Pairing a strand and covering a nonpolar face on GlmU

An exposed strand edge needs backbone hydrogen bonds, while a nonpolar face needs side chains that fit closely enough to exclude water. The site on the bifunctional protein GlmU from Pseudomonadota posed both problems to a 79-residue minibinder. All structures and outcomes described here were model predictions, and none came from experiment.

Target sequence: MAAHAYLRGGVVLCPGATVGPGCEIKTSIVGPGSRLAHFNFVGDSVLGADVNLEAGAILANHWNERADKAIRLHVAGEVLLPGLDKLGALLGDGVRVGANAVLSPGTVLAAGTVVPRLGLVEQDRP

Starting binder: MSKVEIKAKKGGIVLYLTEDEPVPGSEERAERLLDVVEKVLEEFLKNNPEAKKYAKKLLTLIKVMRIVLKKLRKKKKKR

The two are predicted to dock like this:
């Protein structure tokens, strides 16, 4: 059921993926069996299989508060500069993101990671 | 067989993926997913040029995330 869900910009939903009410997804790939519960924003992101986003969890794709909007990713001890001002998250299989948690732009979470409700993930510190 | 429903203006793309062979590790599975999506998008664009801007954004996302996944996989190599 996707009442009041908004999909735009090119969205890929793999088999078993579900999108609950009030979710917005833009330019993203949602892996098999992954669930967006309610009122999620997912932009410029890739979710693996069996990812669970609880109500209100936000995968941010833009640094509103920074003057320098460039996205930096921290991967395997290195910093990657994709040349983009918008990029969300890469979530490994089975990641669970708690209610009203926020993943900062460019977040990369290993499979099975659990983000508590109201949690803030910020892997790139200015 | 994969089924694809593609909506370029207000909608999403629904891709049914069949995994005919097991893929070890989350990073390898994700790389294969990105490969499938990329191929589907490239074929779709041949006959639907009006969707070019949306497909390009997805292809850019795929390119960046493939780099990330490859680096994660290399980190896991045994020493």
């Amino acid at each position: 059921m996707a009442a009041h869900a908004y999909l735009r910009g090119g969205v890929v939903l793999c088999p078993g993926a579900t999108v609950g009410p009030g979710c917005e997804i833009k330019t993203s790939i949602v892996g098999p069996g992954s669930r967006l519960a309610h009122f999620n924003f997912v932009g410029d992101s890739v979710l693996g299989a069996d990812v669970n986003l609880e109500a209100g969890a936000i995968l941010a794709n833009h640094w509103n508060e920074r003057a320098d909007k460039a996205i930096r990713l921290h991967v395997a001890g290195e910093v990657l500069l994709p040349g983009l001002d918008k990029l969300g998250a890469l979530l490994g299989d089975g990641v669970r993101v708690g209610a009203n948690a926020v993943l900062s732009p460019g977040t990369v979470l290993a499979a099975g990671t659990v983000v508590p409700r109201l949690g803030l993930v910020e892997q790139d510190r200015p | 067989m994969s089924k694809v429903e593609i909506k370029a203006k207000k909608g999403g793309i629904v891709l049914y993926l069949t995994e005919d062979e097991p893929v070890p590790g989350s990073e390898e599975r994700a790389e294969r997913l990105l490969d499938v999506v990329e191929k589907v998008l490239e074929e779709f664009l041949k006959n639907n040029p009006e969707a070019k801007k949306y497909a390009k954004k997805l292809l850019t996302l795929i390119k960046v995330m493939r780099i990330v996944l490859k680096k994660l996989r290399k980190k896991k190599k045994k020493r």

The binder's second strand paired with target V11 and L13, while its two helices covered the neighboring face. This design served as the current lead until a mutant outranked it. Residues below are the binder's unless marked as the target's.

The first mutant combined L to V at position 17, V to L at 68, L to I at 72 and K to R at 75. Predicted binding was greatly diminished. On the strand, V17 gained a backbone bond to target L13 but left target C14. On the second helix, L68 traded target V108 for L73 and L80, perhaps fitting less well.

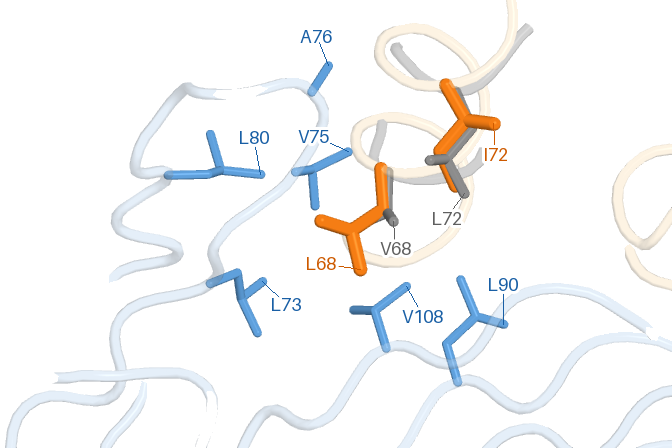
V to L at 68 and L to I at 72 near target V75, L80 and L90, with old side chains gray, new ones orange and target residues blue. Only one of the repeated predictions is pictured each time, with dashes for its possible hydrogen bonds; the text follows the consensus of the predictions, so the two can differ.

Changing L to Y at position 17, Y to T at 54, M to E at 65 and K to S at 71 amounted to a predicted downgrade. E65 kept target V46 but lost L87 and L90, plausibly because a carboxylate suited those leucines poorly. Y17 and T54 made only glancing contact.

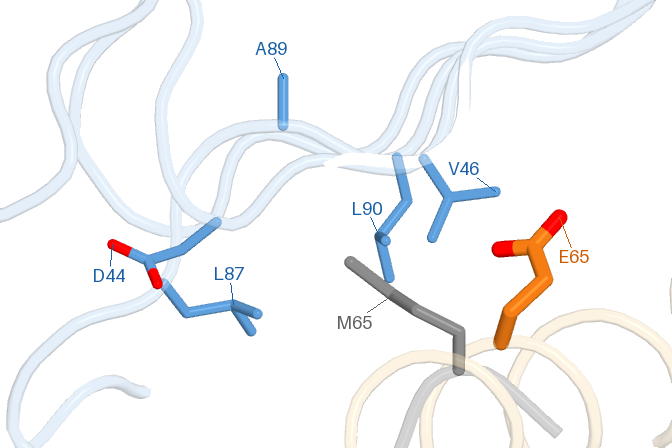
M to E at 65 near target V46, L87 and L90.

For G to I at position 12, V to N at 14, T to D at 60 and L to K at 69, computed affinity declined. The strand's I12 and N14 reached target R8 and L7, but K69 left target L90 and D60 put a charge against target L84, both potentially costly.

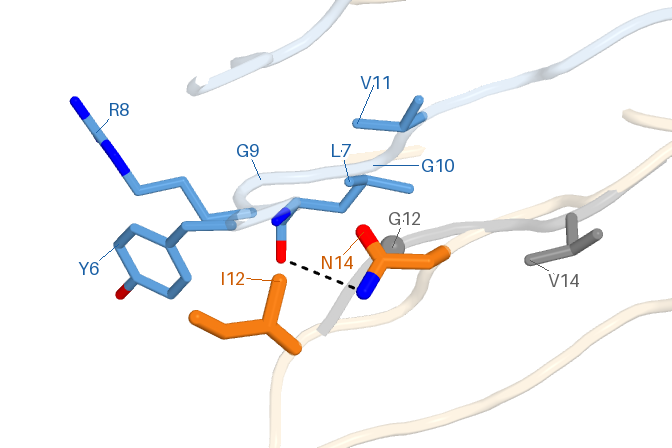
V to N at 14 and G to I at 12 near target L7 and R8, with the old binder laid onto the new pose.

The next mutant carried L to N at position 33, V to F at 37, Y to R at 54 and L to V at 61. Modelled binding fell sharply. On the first helix, polar N33 abandoned target C14 and I29; on the second, shorter V61 lost target S45 and V46. Both probably weakened nonpolar packing.

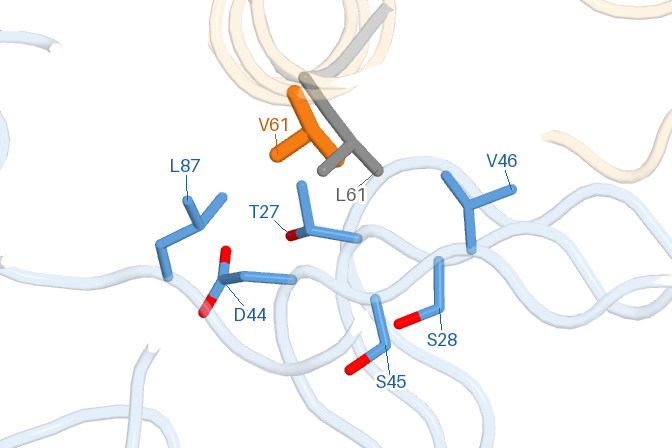
L to V at 61 near target D44, V46 and L87.

Y to V at position 16, S to N at 26, L to W at 58 and L to H at 61 constituted a severe predicted downgrade. No reliable binding arrangement emerged. Aromatic rings may have fitted badly where the leucines had met target G10, T27 and V46.

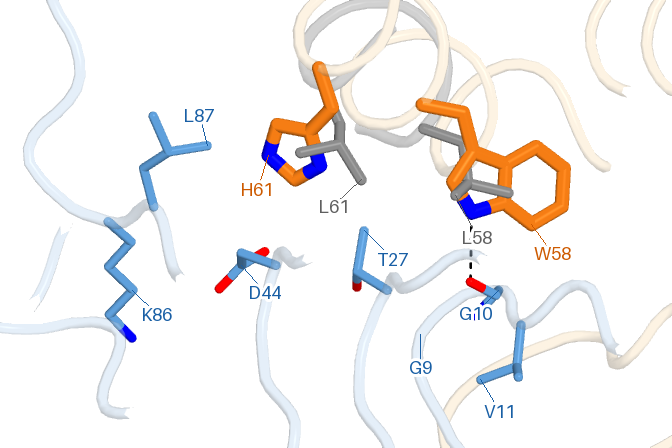
L to H at 61 and L to W at 58 near target G10, T27 and D44.

With K to N at position 10, I to A at 13, L to M at 17 and K to N at 71, expected affinity declined steeply. N71 lost the salt bridge to target E78, but A13 kept its backbone bond and M17 added contacts, leaving the size of the loss unexplained.

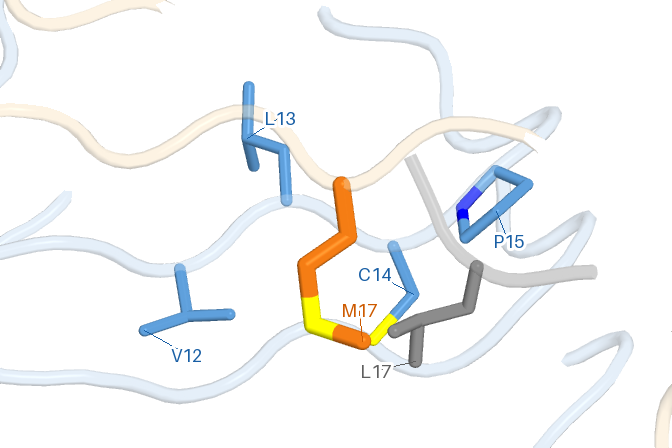
L to M at 17 near target V12, L13 and C14, with the old binder laid onto the new pose.

Another mutant joined L to I at positions 15 and 17, K to L at 71 and L to Q at 72. Predicted binding was enhanced, and it became the current lead. I15 added a backbone bond to target V11, while I17 bonded to target L13 and packed against V12, C14 and P15. Isoleucine's preference for strands may have helped, though no mutation was isolated. L71 exchanged the salt bridge for contact with target V75, which Q72 only brushed.

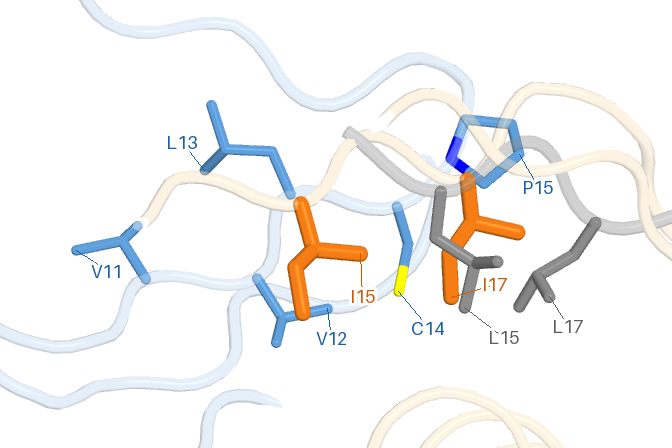
L to I at 17 and 15 along target V11 to P15, with the old binder laid onto the new pose.

On this new lead, G to A at position 12, R to K at 29, V to A at 37 and K to E at 57 were a predicted downgrade. The first helix appeared to lose grip: K29 lacked the arginine's salt bridge to target D50, and small A37 scarcely reached target V12 and I29.

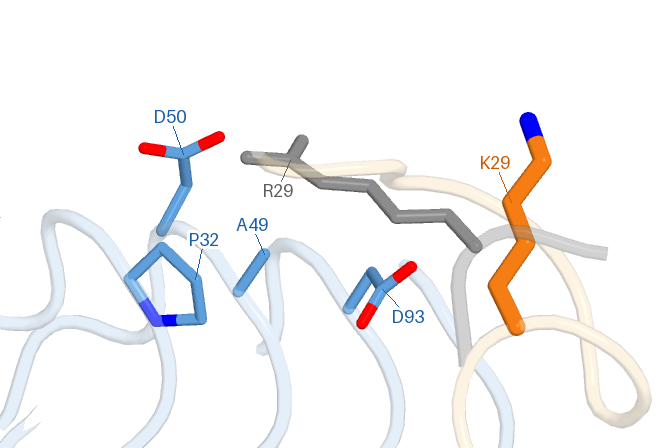
R to K at 29 near target A49 and D50.

For I to T at position 13, L to V at 58, L to I at 61 and K to E at 75, computed affinity dropped far below the current lead. V58 and I61 both lost target T27, and I61 also lost V46, suggesting that branching near the backbone suited these helical positions poorly.

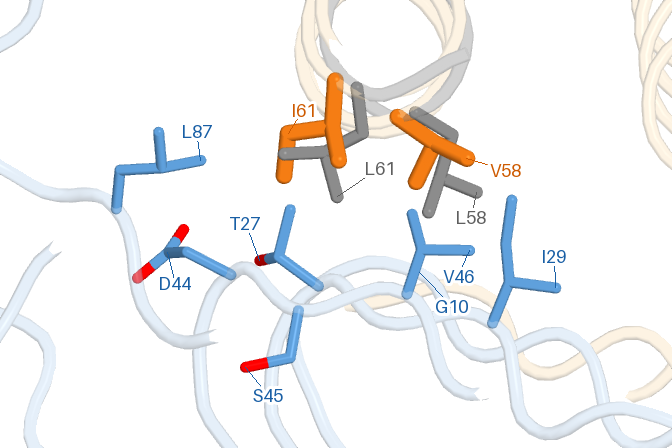
L to I at 61 and L to V at 58 near target T27, I29 and V46.

I to P at position 15, L to Y at 58, L to I at 61 and M to R at 65 greatly diminished predicted binding. Proline, which has no amide hydrogen, lost the backbone bonds to target V11 and L13. The binder shifted and neighboring strand bonds disappeared, apparently outweighing the wider contacts of Y58.

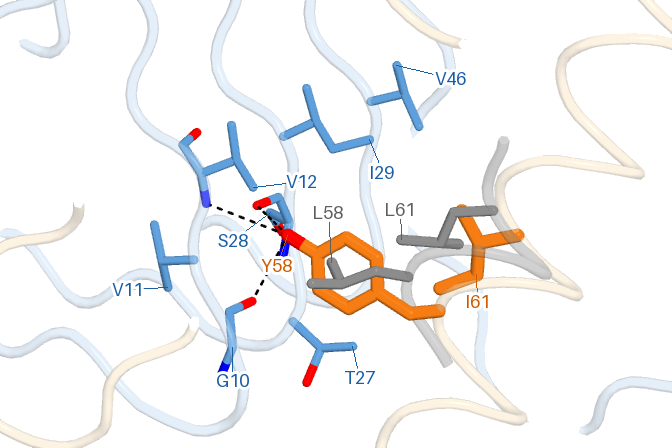
L to Y at 58 and L to I at 61 near target T27, I29 and V46.

Y to F at position 16, I to A at 17, V to R at 68 and L to Q at 71 represented a major modelled downgrade. The complex could not be placed with confidence. Shrinking I17 and putting polar groups where V68 and L71 had covered target V75 were plausible causes.

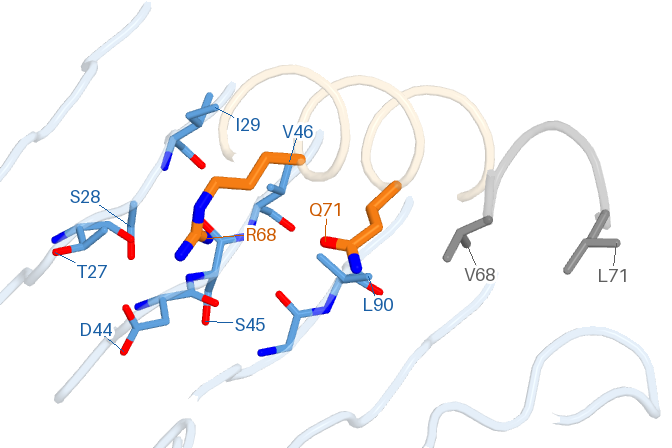
V to R at 68 and L to Q at 71, with the mutant laid onto the earlier design's pose and target I29, V46 and L90 drawn.

With I to V at position 13, I to L at 17, T to S at 18 and Q to L at 72, predicted affinity declined. The mutated strand residues kept their partners, and L72 regained target V75. Contacts did not explain the result, although leucine's weaker strand preference may have contributed.

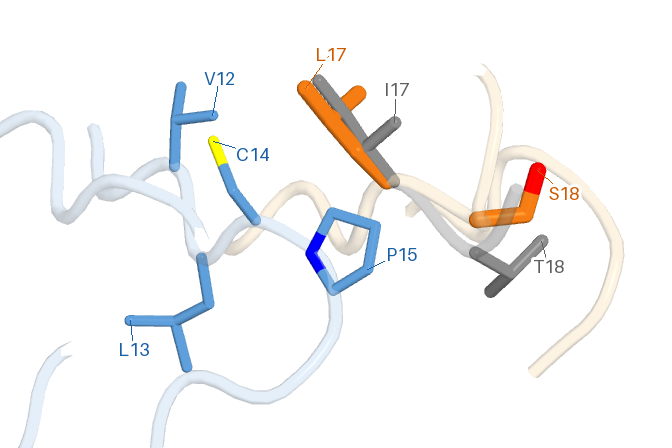
I to L at 17 and T to S at 18 near target C14 and P15.

A further mutant held G to N at position 12, V to T at 14, L to K at 34 and Q to I at 72. Computed binding was diminished. N12 bonded to target G9 and I72 met target V75, but T14 loosened from target L7 and G11 lost its backbone bond, suggesting a disturbed strand.

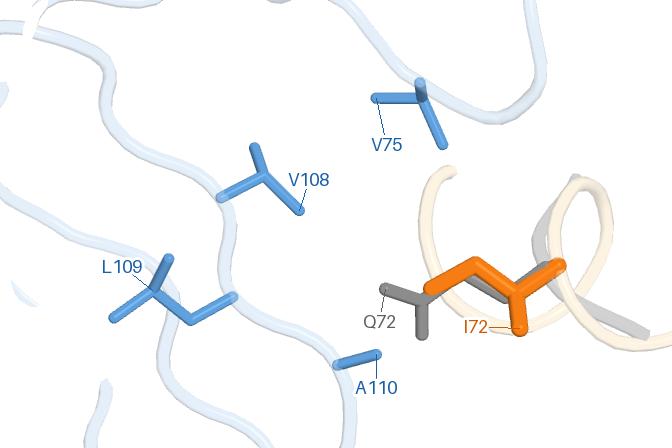
Q to I at 72 near target V75 and V108.

Y to I at position 16, L to M at 33, E to K at 42 and A to Y at 51 formed a predicted upgrade, carried forward as the current lead. I16 still covered target L13, flexible M33 reached target G48 as well as P32, and K9 gained a hydrogen bond to the backbone of target L7. K42 and Y51 made no lasting contact, and credit could not be apportioned.

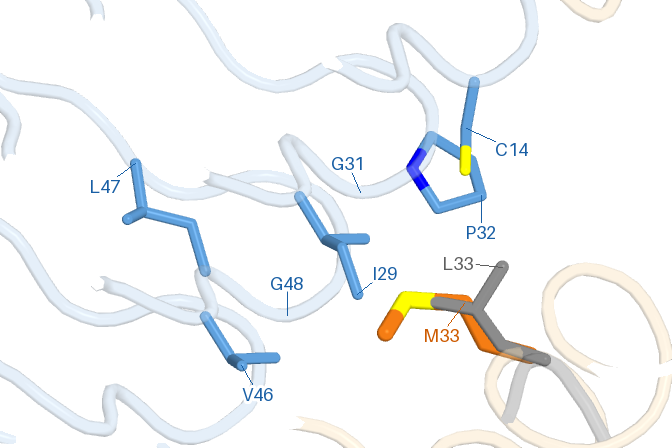
L to M at 33 near target P32 and G48.

For I to E at position 13, I to V at 17, E to D at 19 and L to S at 58, expected affinity declined sharply from that lead. Strand pairing rearranged, with E13 and V17 losing their original backbone bonds. Small, polar S58 only grazed target G10, T27 and I29, probably leaving them poorly covered.

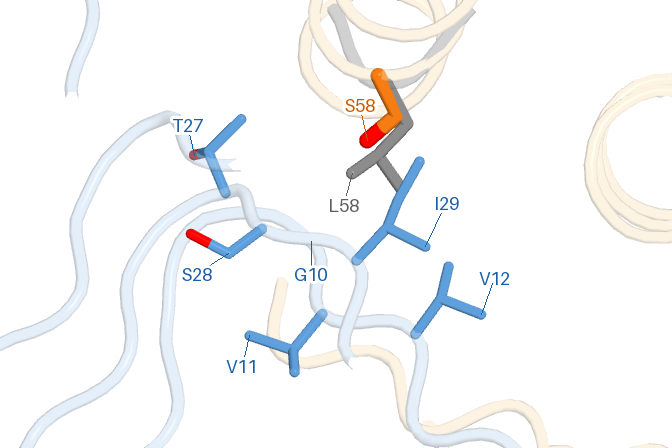
L to S at 58 near target G10, T27 and I29.

D to W at position 20, M to P at 65, V to Y at 68 and K to R at 75 diminished modelled binding. The loop's W20 gained target C14 and P32, but K57 and L61 lost target T27, and T60 lost target L84. Proline may have distorted their helix.

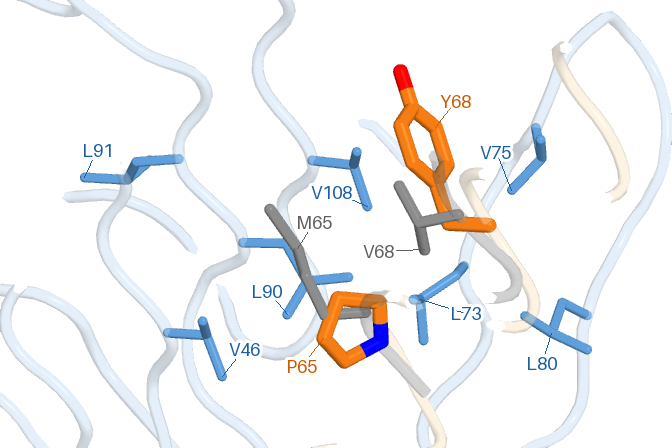
V to Y at 68 and M to P at 65 near target V46, V75 and L90.

A to I at position 30, L to M at 41, Y to H at 54 and V to T at 64 made a predicted downgrade. I30 reached target G48 and T64 settled against target P82, L84 and L87, but I17 and D20 lost target P15. Enclosing a hydroxyl among nonpolar residues may also have been costly.

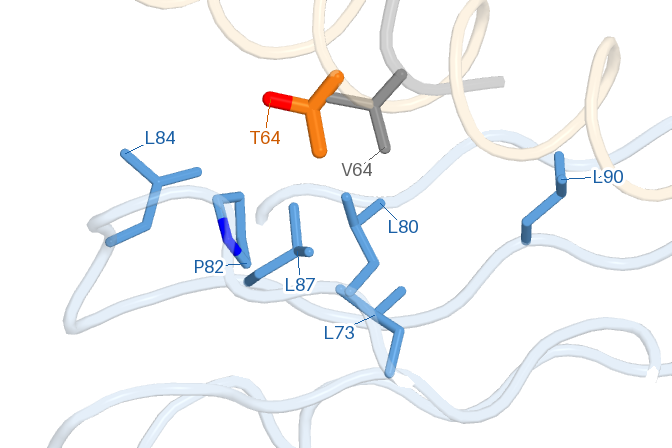
V to T at 64 near target P82, L84 and L87.

The best design retained I15, I17, L71 and Q72 from the first improvement and I16, M33, K42 and Y51 from the second. Its interface was confidently modelled, and its predicted binding far exceeded that of the starting binder.

Final binder: MSKVEIKAKKGGIVIIITEDEPVPGSEERAERMLDVVEKVLKEFLKNNPEYKKYAKKLLTLIKVMRIVLKLQRKKKKKR

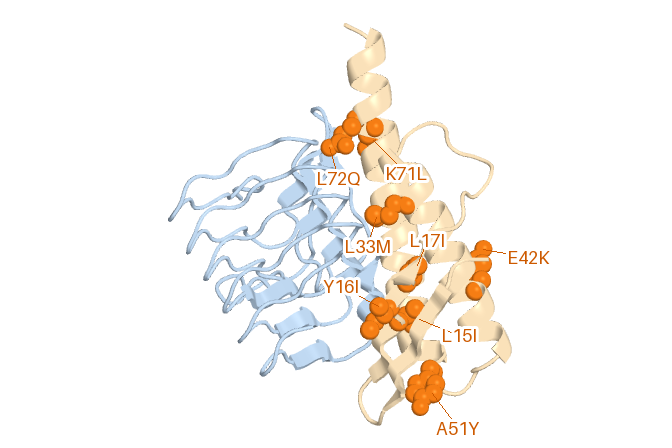
The final complex, with the target pale blue, the binder pale orange and side chains that differ from the start as orange spheres.

Because mutations always came in groups, individual preferences remained inferences. The predictions favored an unbroken strand along target G9 to L13, with glycine at 12 and isoleucine at 13 and 15 to 17. On the first helix, they favored R29 against target D50, with nonpolar M33 and V37 covering target P32, V12 and I29. On the second, they favored L58 and L61 around target T27, M65 over target V46 and L90, and compact V68 beside L71 on target V75. Every mutant replacing L58 or L61 suffered a large predicted loss. The predictions disfavored proline in the strand or second helix, and charged or much larger side chains at the central nonpolar positions, even when they brought extra contacts.